# A helical minibinder on a bacterial peptidase M13 domain

The binder covers a largely helical surface of a bacterial peptidase M13 C-terminal domain-containing protein, where nonpolar side chains, glycines and alanines are bordered by loops and acidic residues. All structures and binding changes described here are a computational model's predictions, and none is an experimental observation.

Target sequence: MQPQMVNAYYLPTTNEICFPAAILQPPFFNIDADDAINYGAIGVVIGHEMTHGFDDQGRLFDSDGNMTNWWTAEDEAKFKAKTAILVNQYSEVEILPGLHADGQLTLGENIADHGGVSIAYTALHNALGDKQPADIDGFNVDQRFFLGFAHLWAQNATDEEKARLTKLDVHSLAENRVNVTVRNFPFFFKAFDIQEGDPMWRPESERVIIW

Starting binder sequence: MSELIKYYIRRIKKKVKENGVTRKELFDVVPYALALYMRRRKENGGVEVSLFYLIAEELAKNPKDPKDYLR

This is the structural model for those sequences.
């Protein structure tokens, strides 16, 4: 029995690749895709879901589902300090003139995206060990990881829909789920040779590694 | 969130509560567990296996020293 696969769609009228919701559901896996792509896609999704147990809301519940403070005061303070950086990163994004993303509203999902990328990237390299896979289509293994990740969130929305989602959705807009999140990781900058002065660069003092 | 992932999270939280393993030590283990899952699934022709269940049971029995996952 093979896992159910759901194909991505190309929409000629908008020149976009669409990822139907079913293709993004765990446990999506493409046996024919290279490991880096799978780790960047389904691997990040699995890591994202695992992280929800420990995000800003999930951390409040113990193993029995009771709402208890089972963290030390020191661990709690460190978590809050790190996640405040994440709130600021997403809140700084101007969606439309006069409208910013709400990093507090989306914090739980942003923590999960951050954890998913970190876990899955590390997992890919744990699986590789000392191997150095050949480039595929001109992309090295790390680049292919991030291409897999970027494919999860292909979306197109009108300015009116972006404004509505920005105020109501606990998920960041798709472009921010990719672009804000990755700018915390030195391995992203290395993968694409991003240097100080490049648009995607983020100074080290503004980055956070939560996990 | 699938029921398997919820079961896995519950087992990890129980291990932390009962055995005093730090949150950081648990998250050091997760990338190794994910690598094993991805490897096993690929070896099984893409068919999903209950690797999360097996990993959750192993973590519940004995916490692994995080350094063992780096060897």
């Amino acid at each position: 029995m093979q896992p159910q696969m759901v194909n991505a769609y190309y929409l000629p009228t908008t020149n976009e690749i669409c990822f139907p919701a079913a293709i993004l559901q765990p446990p999506f896996f493409n046996i024919d895709a290279d490991d880096a792509i799978n780790y960047g896609a389904i691997g990040v999704v699995i890591g994202h879901e695992m992280t929800h147990g420990f995000d800003d809301q999930g951390r409040l519940f113990d193993s029995d589902g009771n709402m208890t403070n089972w963290w030390t005061a020191e661990d709690e303070a460190k978590f809050k300090a790190k996640t405040a950086i994440l709130v600021n990163q997403y809140s700084e994004v101007e969606i439309l003139p006069g409208l910013h993303a709400d990093g507090q509203l989306t914090l739980g999902e942003n923590i999960a995206d951050h954890g998913g990328v970190s876990i899955a990237y590390t997992a890919l390299h744990n699986a590789l060990g000392d191997k150095q896979p050949a480039d595929i289509d001109g992309f090295n293994v790390d680049q292919r990881f991030f291409l897999g990740f970027a494919h999860l969130w292909a979306q197109n929305a009108t300015d009116e829909e972006k404004a509505r989602l920005t105020k109501l959705d606990v998920h960041s807009l798709a472009e921010n789920r990719v672009n804000v999140t990755v700018r915390n990781f030195p391995f992203f900058f290395k993968a694409f040779d991003i240097q100080e002065g490049d648009p995607m660069w983020r100074p080290e003092s503004e980055r956070v590694i939560i996990w | 969130m699938s029921e398997l992932i919820k079961y896995y999270i519950r087992r990890i939280k129980k291990k932390v509560k009962e055995n005093g393993v730090t949150r950081k030590e648990l998250f050091d283990v997760v990338p190794y567990a994910l690598a094993l899952y991805m490897r096993r699934r690929k070896e099984n022709g893409g068919v999903e296996v209950s690797l999360f269940y097996l990993i959750a049971e192993e973590l519940a029995k004995n916490p692994k020293d995080p350094k063992d996952y780096l060897r």

The binder has 71 residues. Its first helix lies along target E49, M50 and G53, its second runs across target I46, I119 and A123, and its third reaches target M50. Each mutant is compared with the template, meaning the best design so far.

## The contact near F54 and a binder loop

The first edit is I to V at position 12, in helix 1, where the isoleucine only grazes target F54. The predicted effect is neutral, and the template stays. Valine keeps the same light contact, so the extra carbon seems to add little.

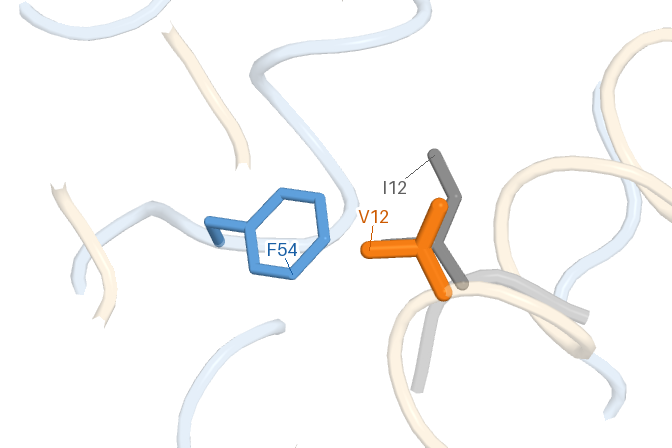
I to V at position 12 beside target F54, with the old side chain in gray, the new one in orange and target residues in blue. These views use one predicted model apiece and draw its polar contacts as dashes; only those that persist from model to model count as bonds in the text.

E to I at position 48 replaces a loop glutamate that has no stable contact with the target. This is computed to be unfavorable. The mutant cannot be placed reliably, and the contacts do not explain why, though the loop may prefer a polar residue here.

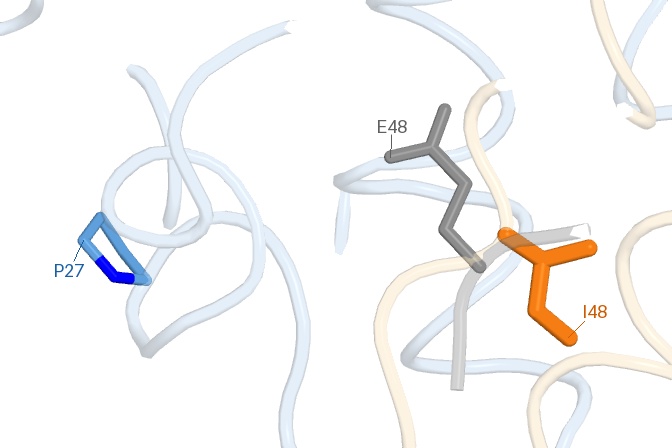
E to I at position 48, shown with target P27.

## The nonpolar surface from M50 to A123

In helix 3, F to M at position 52 removes a ring that rests on target M50. Predicted binding is essentially unchanged, and the edit is not kept. Methionine brushes target I46 and M50, while the binder's N-terminal residues gain contacts with target I17 and F19 and binder I9 loses target G53. A flexible nonpolar chain can apparently stand in for the ring.

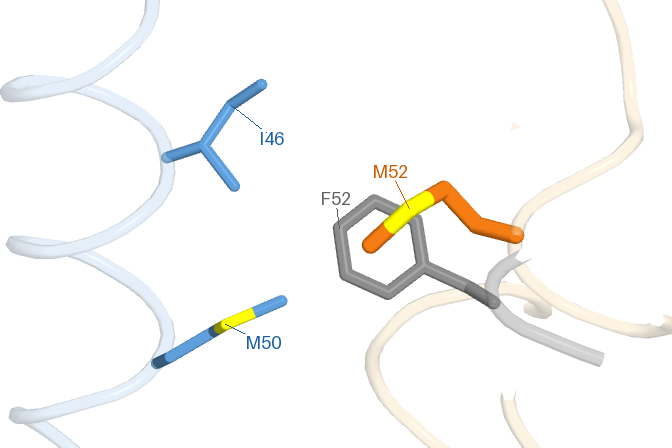
F to M at position 52, with target I46 and M50.

L to E at position 34 changes a helix 2 leucine that sits among target G43, I46, I119, A120 and A123. The predicted effect is strongly negative. No dependable binding mode emerges, probably because a carboxylate would have to shed water in a nonpolar hollow that offers it no partner.

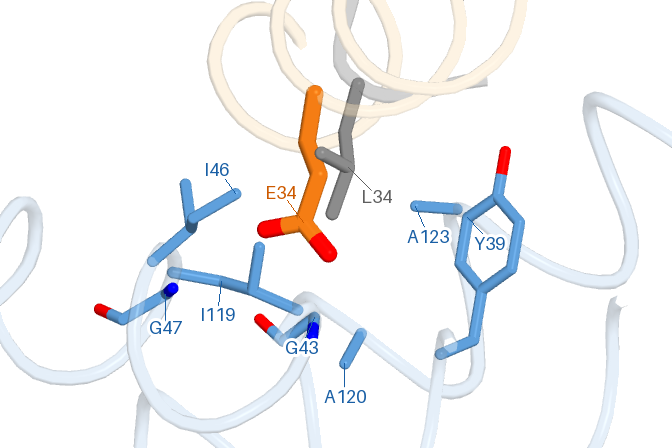
L to E at position 34, with target residues including G43, I46, I119 and A123.

The next mutant combines P to W at position 31, Y to S at position 32 and F to N at position 52. The proline lies against target I119, T122 and A123, the tyrosine skims target N126, and the phenylalanine covers target M50. Together the edits are computed to be highly unfavorable, and the binder's placement becomes uncertain. Crowding by tryptophan or the loss of either aromatic ring could be responsible, but this mutant cannot separate them.

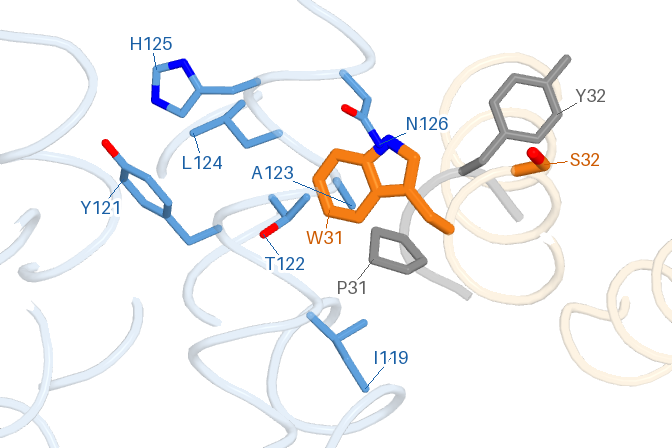
P to W at position 31 and Y to S at position 32, laid onto the template's pose near target I119, T122, A123 and N126.

Another mutant carries P to S at position 31, L to M at position 59 and R to Q at position 71. Of the old residues, only the proline consistently meets the target, at I119, T122 and A123. The predicted effect is positive, and all three edits enter the template. Serine touches just target T122, and the other two positions still make no lasting contact. Elsewhere, binder I5 gains target I17 and F19, and binder K6 gains target E16. Removing a proline may help helix 2 form its backbone hydrogen bonds, although no single edit can take the credit.

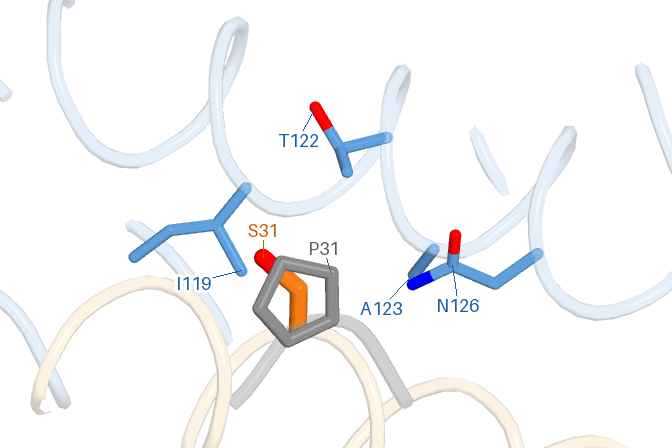
P to S at position 31, with target I119, T122, A123 and N126.

S to F at position 31 then replaces that serine beside target T122. It is computed to be very unfavorable, with no well-defined complex. The likely reason is that the helices approach too closely here to admit a ring, which would also fit the tryptophan mutant.

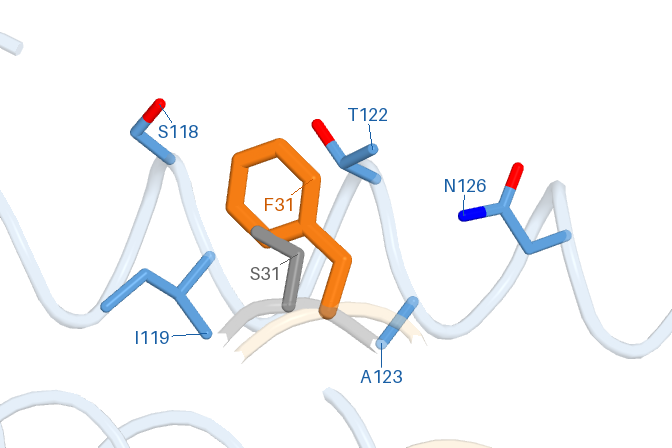
S to F at position 31, with target S118, I119, T122, A123 and N126.

## Side chains facing F54, M50 and I46

I to T at position 12 alters an isoleucine that, in this template, rests against target F54. Here the predicted effect is negative. Threonine still reaches that ring, so a lost contact is not the explanation. Since the similarly shaped valine is tolerated in the starting design, the cost may come from putting a hydroxyl in nonpolar surroundings.

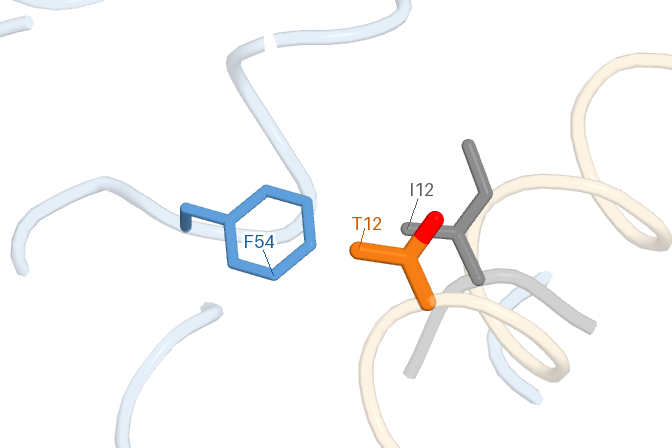
I to T at position 12, next to target F54.

F to Y at position 52 adds a hydroxyl to a ring that now contacts target I46 and M50. The computed result is about even, so phenylalanine stays. Tyrosine holds both contacts, though binder I5 loses target F19 and binder E48 loses target L24. As with methionine, a large and mostly nonpolar side chain seems sufficient.

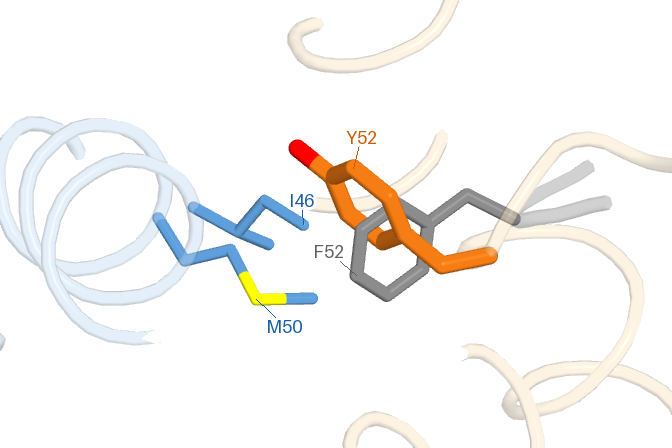
F to Y at position 52, with target I46 and M50.

L to S at position 34 shortens the side chain lodged among target G43, I46, I119, A120 and A123. The predicted effect is large and negative, and the model cannot settle on a bound arrangement. Serine is uncharged, so charge alone cannot account for both results at this position. The hollow probably needs nonpolar bulk to fill it.

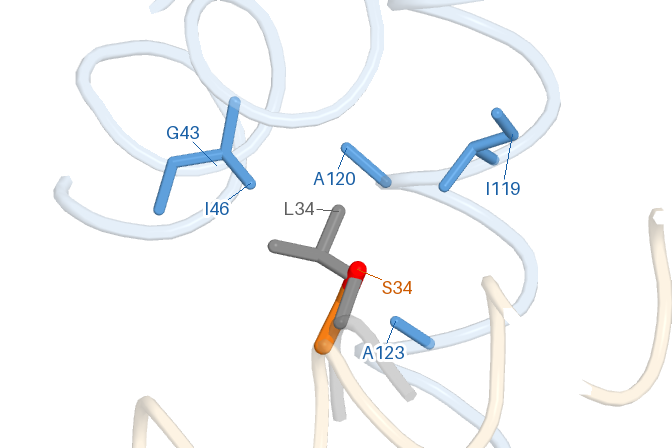
L to S at position 34, with target G43, I46, I119, A120 and A123.

## Helix 2 and the loop beyond it

Three edits come together next: Y to L at position 8, L to R at position 26 and M to Y at position 38. In this template the tyrosine has no persistent target contact, the leucine lightly meets target W211, and the methionine nestles against target F29, N38, Y39 and I42. The combination is computed to be strongly unfavorable, leaving no trustworthy placement. A rigid ring may fit poorly where methionine can bend, or arginine may disturb nonpolar packing, but the individual effects are unresolved.

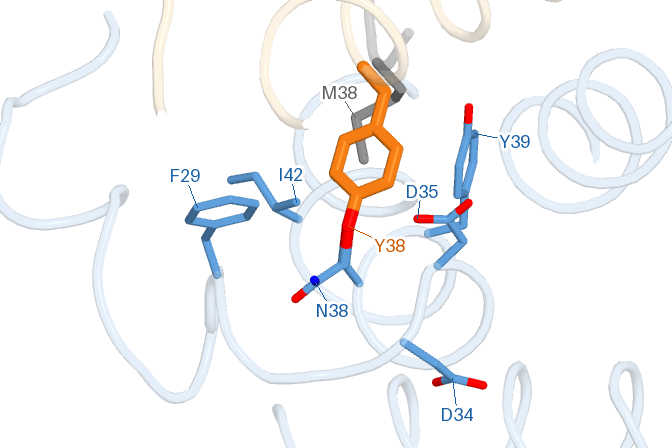
M to Y at position 38, with target residues including F29, N38, Y39 and I42.

G to F at position 45 changes a loop glycine in glancing contact with target I31. The predicted effect is sharply negative. The bound geometry is uncertain, and one possibility is that the turn after helix 2 needs backbone angles that glycine adopts most easily.

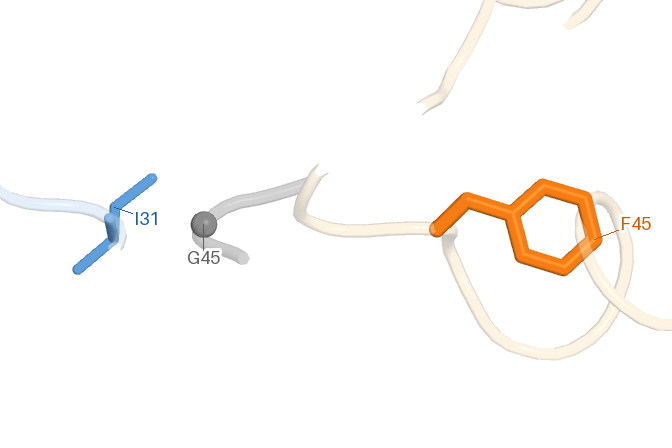
G to F at position 45, laid onto the template's pose beside target I31.

## The binder's N-terminal region and helix 2

S to I at position 2 replaces a small polar residue lying against target C18. This mutant is computed to be much less favorable than the template and has no reliable docked position. A branched side chain may crowd the contact, or serine may help cap the start of helix 1.

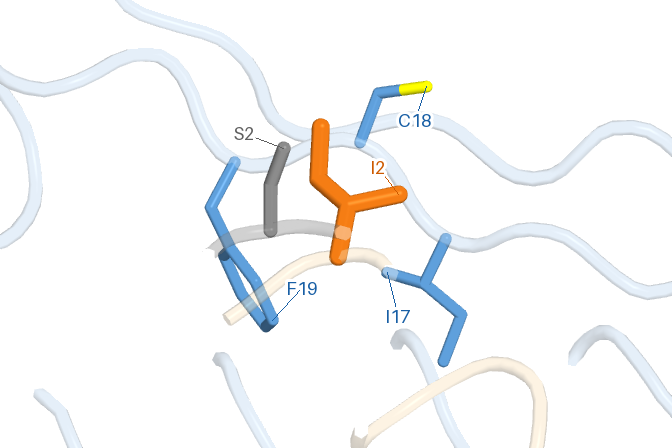
S to I at position 2, with target I17, C18 and F19.

R to L at position 40 changes a helix 2 arginine that makes no sustained contact with the target. The predicted effect is strongly positive, and this mutant becomes the template. Leucine does not engage the target either, but the N-terminal contacts rearrange. Binder E3 and I5 form backbone-to-backbone hydrogen bonds with target A21 and F19, respectively, and binder L4 meets target P20. The earlier packing of binder I5 and K6 against target I17, F19 and E16 disappears. Leucine may stabilize the binder's own fold, though no direct contact explains the gain.

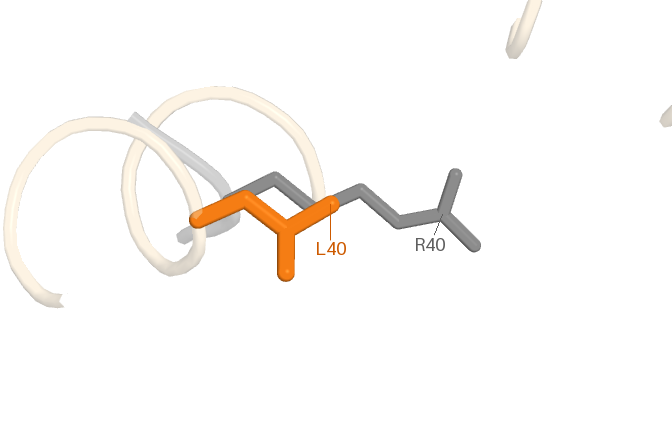
R to L at position 40, with no target residue near enough to be drawn.

I to T at position 5 changes the residue whose backbone now bonds to target F19. The edit is computed to be highly favorable and is carried forward. The binder shifts on the target, leaving threonine in slight contact with target E49. Binder M1, I9 and R41 gain target H52, M50 and I42, respectively, while binder E3, L4 and K6 let go of target A21, P20 and C18. The benefit plausibly comes from this reseating along the target helices more than from threonine's own contact.

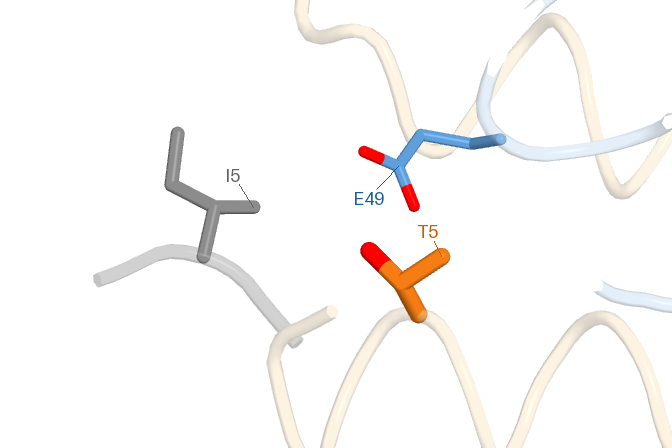
I to T at position 5 near target E49, with the old binder laid onto the new pose.

S to T at position 31 adds a methyl group to the serine touching target T122. Predicted binding hardly moves, and serine is retained. Threonine contacts target I119, T122 and A123 and hydrogen-bonds to target N126, but binder A35 loses its backbone hydrogen bond to target Y39 and its contact with target A123. The gains and losses may simply cancel.

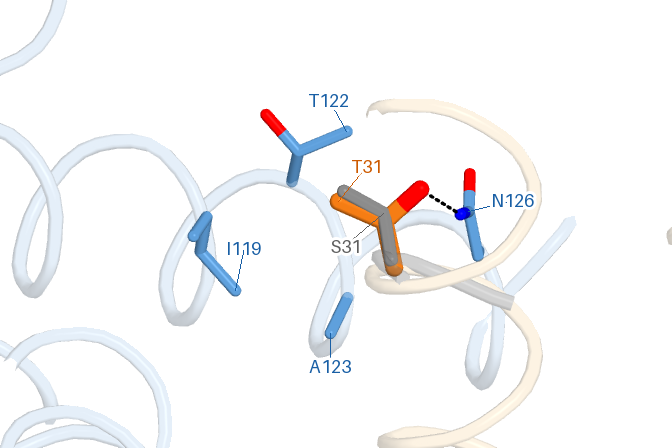
S to T at position 31, with target I119, T122, A123 and N126.

## The whole interface

The best design is computed to be far more favorable than the start. It carries I to T at position 5, P to S at position 31, R to L at position 40, L to M at position 59 and R to Q at position 71, and its interface is modelled with confidence.

Final binder sequence: MSELTKYYIRRIKKKVKENGVTRKELFDVVSYALALYMRLRKENGGVEVSLFYLIAEEMAKNPKDPKDYLQ

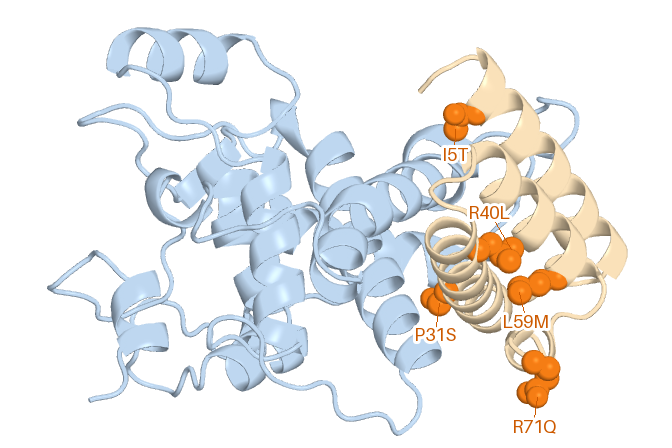
The final complex, with the target in pale blue, the binder in pale orange and side chains that differ from the start as orange spheres.

The predictions favor a nonpolar face on helix 2, with leucine at position 34 filling the hollow by target G43, I46, A120 and A123, and a small serine or threonine at position 31. Binder F27, V30 and M38 extend that face, though none is tested alone. Position 12 suits isoleucine or valine beside target F54, and position 52 accepts phenylalanine, tyrosine or methionine near target M50.

Polar contacts, also untested, surround this center in the model. Binder K13 hydrogen-bonds to the backbone of target G53, G58 and F61, while binder K17, R23 and K42 form salt bridges with target D62, D55 and D35, respectively.

Away from the center, the predictions favor threonine at position 5 and leucine at position 40, along with the original binder S2, G45 and E48. They argue against a charged or small polar residue at position 34, an aromatic ring at position 31, a polar side chain at position 12, and bulky nonpolar replacements at loop positions 2, 45 and 48.